The target is a DUF2783 domain-containing protein from Pseudomonadaceae, and the sequence used here may be just one domain of it. The site covers its N-terminal tail and two helical stretches, where hydrophobic side chains lie among polar and charged ones.

Target sequence: MRTTRTLRKTLDLVASHNEDAALTVMRAAERTSDEVLRQQLLNVIHLLNQDAGDLRSMREQMELQRA

The starting binder is a helical minibinder of 94 residues: MEKSEAEQDLRRLAPLFLRLSPSTLANVIVDGAAGSGDDVDDVVNVFLEAFEDNAELLDKLERAVDIAGRSGALDPEKAERLKEAIRRRRAEAA

A model of the two together, with the target as the first chain:
């Protein structure tokens, strides 16, 4: 991983993985009746999506600097 | 000698990397190696060079390497050697 292109692709891929993980955790949160566990899962979803957003901001920042 | 475009990009992106969880950084390292066909060691070294002047980022990098080693994505013996290299760079930057 030595080029801007390969770094950008990696950041986008990991962001997508975090978004997919958040969707999977959401399905678990919808099925649990344990309110404490449900809140913990919702917190995990928030963290996964926050990191995904930061990764996509990095990618966007890299594209603007190239333009 | 290793003045890659990615190293320069990482230096510019450092404030956003401070916000990332160590586990997400571990995924960036592992997926970066897999996607580029590089050894994980080589990818960690790119991050180590980019973050060499920032103790907080070096600490996060060490935690990311530890996570990768514990999850099996990185050989645990390699993970220990890389963590030692990160600690040494942090001490030298002081």
């Amino acid at each position: 991983m030595r080029t801007t292109r390969t770094l950008r692709k990696t950041l986008d891929l990991v962001a997508s993985h975090n978004e997919d993980a958040a969707l999977t955790v959401m399905r678990a949160a919808e099925r649990t009746s344990d309110e404490v566990l449900r809140q913990q899962l919702l917190n995990v979803i928030h963290l996964l999506n926050q990191d995904a957003g930061d990764l996509r901001s990095m990618r966007e920042q890299m594209e603007l600097q190239r333009a | 000698m290793e003045k890659s475009e990615a190293e320069q990009d990482l230096r510019r992106l450092a404030p956003l990397f401070l916000r990332l969880s160590p586990s997400t950084l571990a995924n960036v390292i592992v997926d970066g190696a897999a996607g580029s066909g590089d050894d994980v060691d080589d990818v960690v070294n790119v991050f180590l060079e980019a973050f060499e002047d920032n103790a907080e980022l070096l600490d996060k990098l060490e935690r990311a390497v530890d996570i990768a080693g514990r999850s099996g994505a990185l050989d645990p013996e390699k993970a220990e050697r890389l963590k030692e290299a990160i600690r040494r760079r942090r001490a030298e930057a002081a």

All structures and binding effects described here are predicted by computer, not measured. Each round adds mutations to the parent, the best design so far, and is judged against it.

Round 1 makes F17H/F47M. Binder F17 rests on target M58, and binder F47 on target M1. The resulting interface is plausibly far less stable. The complex cannot be modelled with confidence, so no new contacts can be read. A polar histidine may suit the greasy M58 poorly, but either mutation could be responsible. The starting design remains the parent.

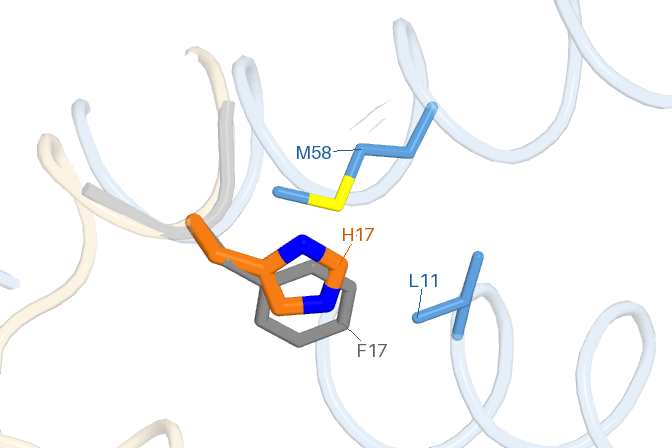
F17H with target L11 and M58, showing, as in all close-ups, the old side chain in gray, the new one in orange and the target in blue. The close-ups each come from a single predicted structure, whose polar contacts are dashed; the text follows the consensus of the predictions, so the two can differ.

Round 2 tries A6V/D31Q. A6 touches target R2 and shares a backbone hydrogen bond with it, while D31 lies against target L13 and V14 and hydrogen-bonds to target H17. The binder bearing this pair is predicted to stick better, and becomes the parent. V6 packs against target R2 and T3, and Q31 keeps the L13 and V14 contacts. Both old hydrogen bonds disappear, as do some contacts of binder S4 and E5. Removing a charge beside hydrophobic residues may help, though neither mutation is tested alone.

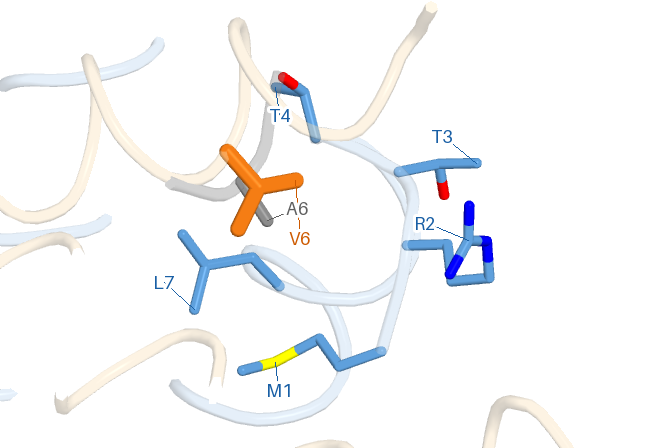
A6V with target M1, R2, T3, T4 and L7.

Round 3 introduces F17M/S36W. F17 sits on target M58, and S36 hydrogen-bonds to the backbone of target M1. The pair seems to enhance predicted affinity and is carried forward. M17 still covers M58. W36 spreads over target R2, T6 and L7 and hydrogen-bonds to the T3 backbone, while binder D38 and V43 let go of M1. Tryptophan offers both a broad ring and a hydrogen-bond donor, which could explain the gain, although M17 may contribute.

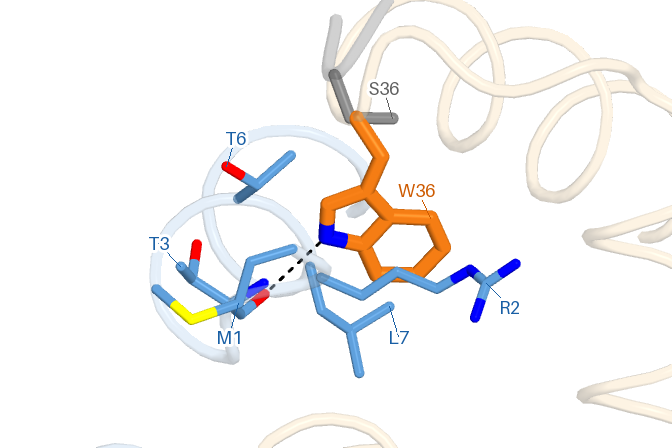
S36W with target M1, R2, T3, T6 and L7.

Round 4 tests G32L/A94S. G32 only grazes target T10, and A94, at the binder's C-terminus, has no lasting target contact. What this variant does to predicted binding is essentially nothing, so the parent stays. S94 remains unengaged. L32 reaches target T6, L7 and T10, but binder W36 loses L7 and V28 loses target L11. The leucine may simply trade one contact for another.

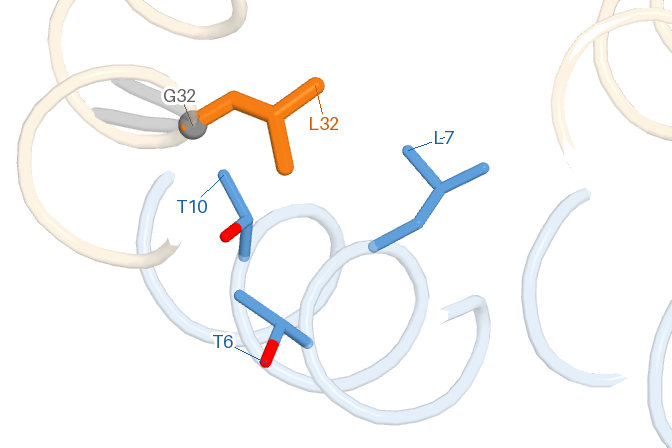
G32L with target T6, L7 and T10.

Round 5 makes L16E/T24Q. L16 packs against target S57 and M58, while T24 hydrogen-bonds to target N18 and D51 and touches L55. The interface is plausibly much less stable, and the pair is dropped. E16 keeps only M58, placing a charge against a hydrophobic side chain. Q24 retains the N18 bond but loses the D51 bond and the L55 contact, and binder S21 loses its backbone bond to D51. Glutamine may be too long for this polar cluster.

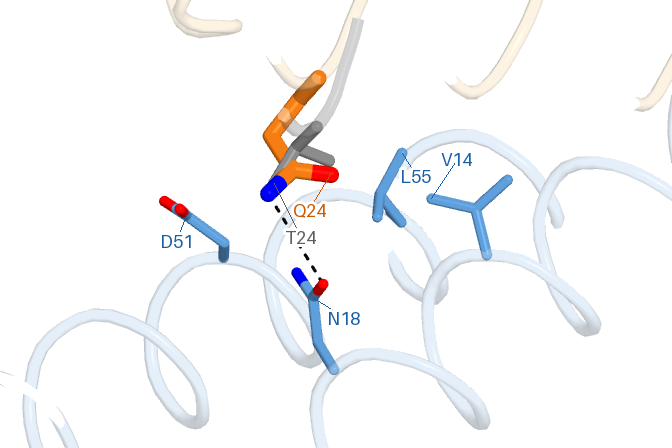
T24Q with target V14, N18, D51 and L55.

Round 6 tries D9Y/L13W on the first helix. D9 touches target M62, and binder L13 nestles against target M58, Q61 and M62. This binder is expected to stick worse than the parent and is set aside. Y9 adds target L7 and a hydrogen bond to the M58 backbone, but W13 leaves both methionines for Q61 and Q65. The large rings may crowd a patch that leucine already fits.

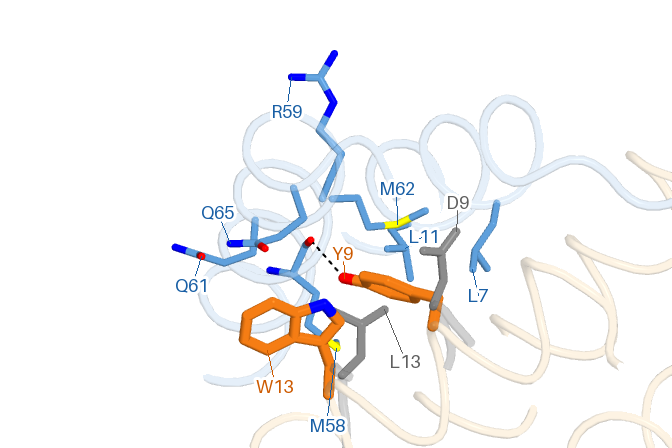
D9Y/L13W with target L7, L11, M58, R59, Q61, M62 and Q65.

Round 7 brings E2R/T24S. Binder E2 lies against target M1 and R2, and T24 bridges target N18 and D51 while touching L55. The pair seems to leave predicted affinity intact, and the parent is kept. The new arginine makes no steady contact, and S24 gives up L55 but preserves both hydrogen bonds. The hydroxyl at position 24 probably matters more than the methyl group.

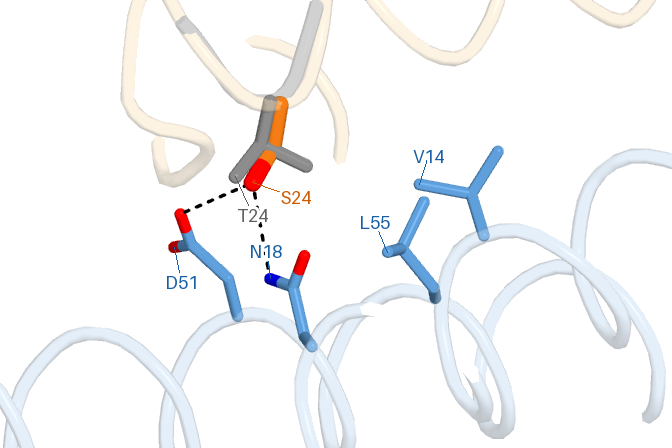
T24S with target V14, N18, D51 and L55.

Round 8 tests E5V/D38T. E5 brushes target T4, and D38 forms a salt bridge with target R2. The effect on computed binding is essentially nil, so neither mutation is adopted. V5 is just as peripheral, and T38 disengages. The salt bridge appears dispensable, perhaps because water competes well for charges at an interface's edge.

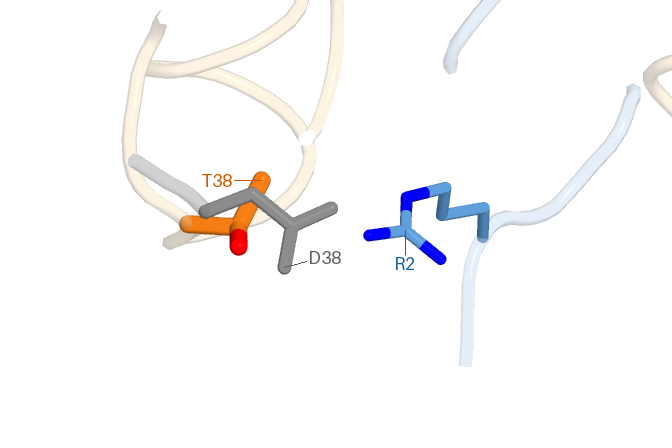
D38T with target R2.

Round 9 makes D9F/W36T. D9 contacts target M62, while W36 covers target R2, T6 and L7 and bonds to the T3 backbone. The interface is plausibly less stable, and the parent stands. F9 gains target T4 and Q65. T36 bonds to the M1 backbone, as the original serine did, but loses R2, T3 and L7. Removing the tryptophan is a likely cost, though a ring at position 9 could also hurt.

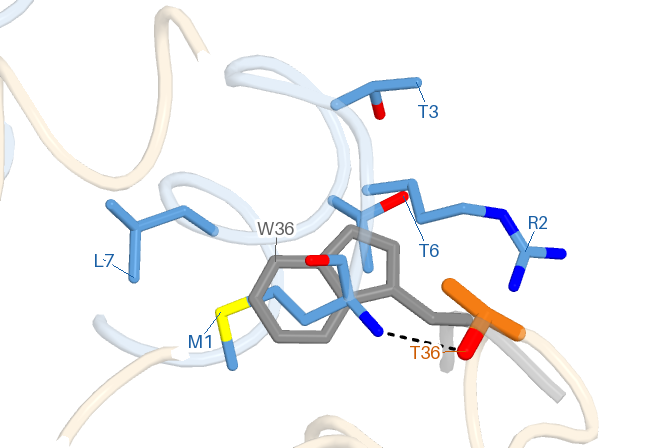
W36T with target M1, R2, T3, T6 and L7.

Round 10 tries R19N/L20H. R19 forms a salt bridge with target D54, and L20, in the following loop, packs against target D51, L55 and M58. This binder is predicted to stick far worse and is discarded. N19 hardly reaches the aspartates, H20 loses D51, and several contacts along the binder's first helix vanish. The lost charge pair and a polar ring against L55 and M58 are both credible causes.

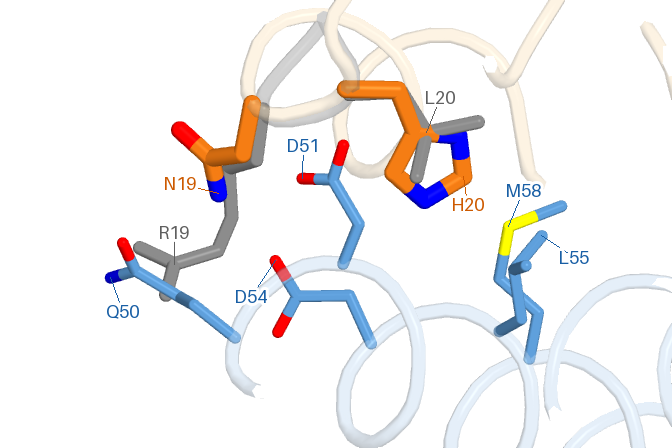
R19N/L20H with target Q50, D51, D54, L55 and M58.

Round 11 introduces M17W/W36F. M17 rests on target M58, and W36 spans target R2, T3, T6 and L7. The pair seems to diminish predicted affinity sharply and is not kept. W17 still touches M58, but binder R19 loses its packing against D54, hinting that the bulk disturbs its neighbors. F36 lacks tryptophan's ring NH and loses the T3 bond along with the L7 contact. The two effects cannot be separated.

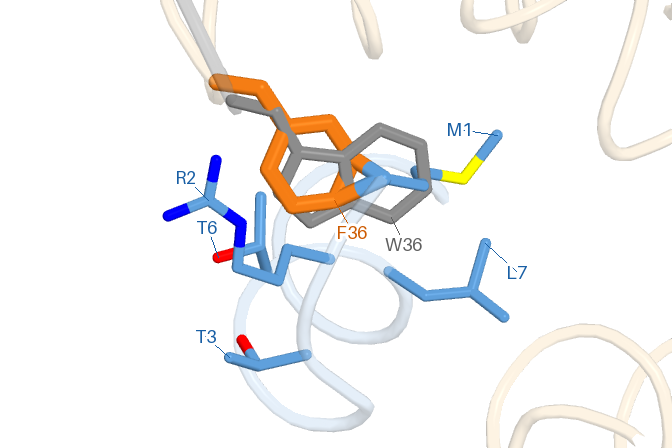
W36F with target M1, R2, T3, T6 and L7.

Round 12 tests R12Y/L13Y. The backbone of R12 hydrogen-bonds to target Q61, and binder L13 packs against target M58, Q61 and M62. This variant reduces modelled binding, so the parent is unchanged. Y12 merely skims Q65. Y13 keeps the leucine's contacts and adds hydrogen bonds to Q61 and Q65, yet binder D9, L16 and L20 all lose contacts. As in round 6, a ring here may hold the helix away from its best fit.

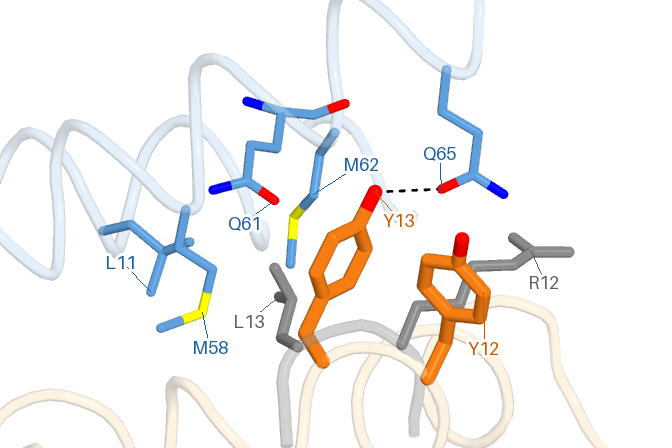
R12Y/L13Y with target L11, M58, Q61, M62 and Q65.

Round 13 makes M17F/S21T. M17 lies on target M58, and S21 hydrogen-bonds to target D51 through both backbone and side chain. The interface is plausibly as stable as before, and the parent carries on. F17 covers M58, while T21 keeps both bonds and adds some packing on D51. Phenylalanine and methionine look interchangeable here, which points toward W36 as the source of round 3's gain.

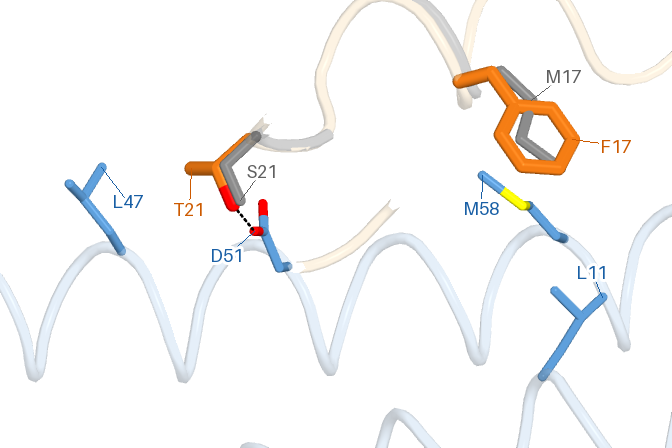
M17F/S21T with target L11, L47, D51 and M58.

Round 14 tries E2Q/L20Y. E2 touches target M1 and R2, and L20 sits among target D51, L55 and M58. This binder is expected to stick much worse and is left behind. Q2 retains M1. Y20 contacts D54 and L55 but leaves D51 and M58, and first-helix contacts are lost as in round 10. Since position 2 tolerated arginine, the tyrosine is the likelier cause, probably fitting poorly where leucine sat.

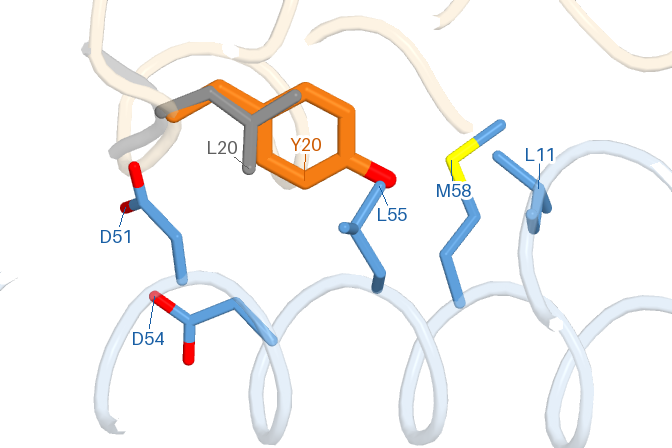
L20Y with target L11, D51, D54, L55 and M58.

Round 15 brings E5R/R12N. E5 lightly touches target T4, and R12 bonds through its backbone to target Q61. The pair seems to leave computed affinity intact, and the parent is retained. R5 packs on T4 to no evident benefit. N12 preserves the Q61 bond, presumably because it does not require the arginine side chain.

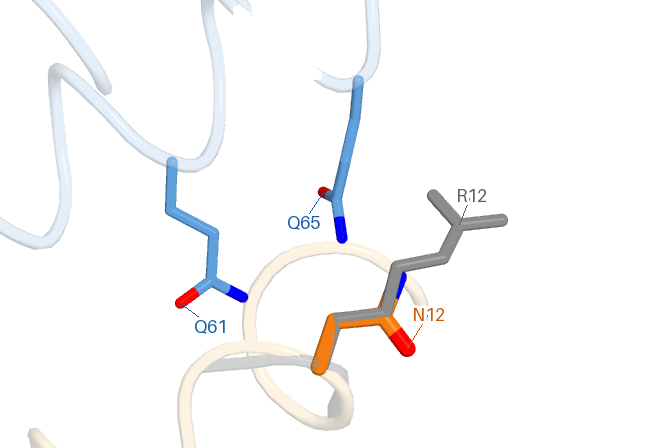
R12N with target Q61 and Q65.

Round 16 tests V6A/G32A. V6 packs against target R2, T3 and T4, and G32 grazes target T10. Predicted binding is essentially unchanged, and the parent stays. A6 keeps only R2 and A32 remains marginal, while binder E5 and D9 gain hydrogen bonds to T4. These may compensate, or Q31 may have supplied most of round 2's gain.

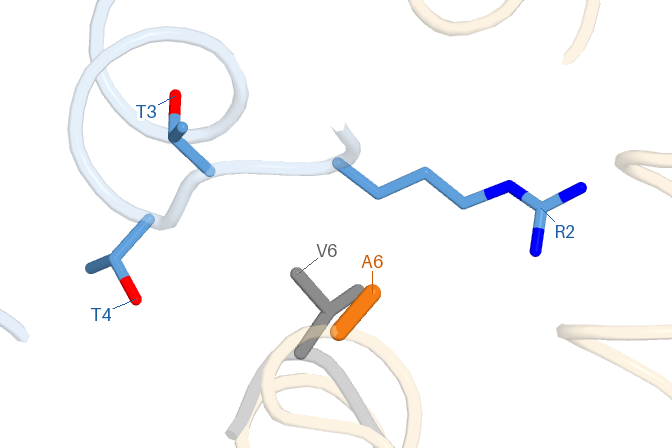
V6A with target R2, T3 and T4.

The best design overall is the round 3 parent, carrying A6V/F17M/D31Q/S36W. It is predicted to bind better than the starting design, with a confidently modelled interface.

Final sequence: MEKSEVEQDLRRLAPLMLRLSPSTLANVIVQGAAGWGDDVDDVVNVFLEAFEDNAELLDKLERAVDIAGRSGALDPEKAERLKEAIRRRRAEAA

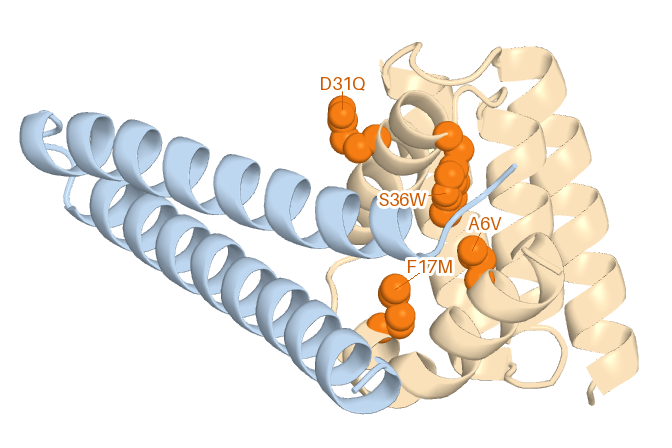
The final complex, with the target in pale blue, the binder in pale orange and the side chains that differ from the start as orange spheres.

The predictions favor a binder that covers the target's L55, M58 and M62 with moderately sized hydrophobic side chains: leucine at binder positions 13, 16 and 20, and methionine or phenylalanine at 17. Beside this patch, they favor serine or threonine at 21 and 24 to hydrogen-bond with target D51 and N18, and arginine at 19 opposite D54. Tryptophan at 36 suits the target's N-terminal segment, and neutral glutamine at 31 appears to suit target L13 and V14. Binder positions 2, 5, 32, 38 and 94 look tolerant.

Because mutations come in pairs, the warnings are inferences. The predictions argue against aromatic rings at 9, 13 or 20, histidine or tryptophan at 17, a negative charge at 16, a long side chain at 24, and giving up R19 or W36. Extra contacts appear to be worth little when they displace ones the binder already makes.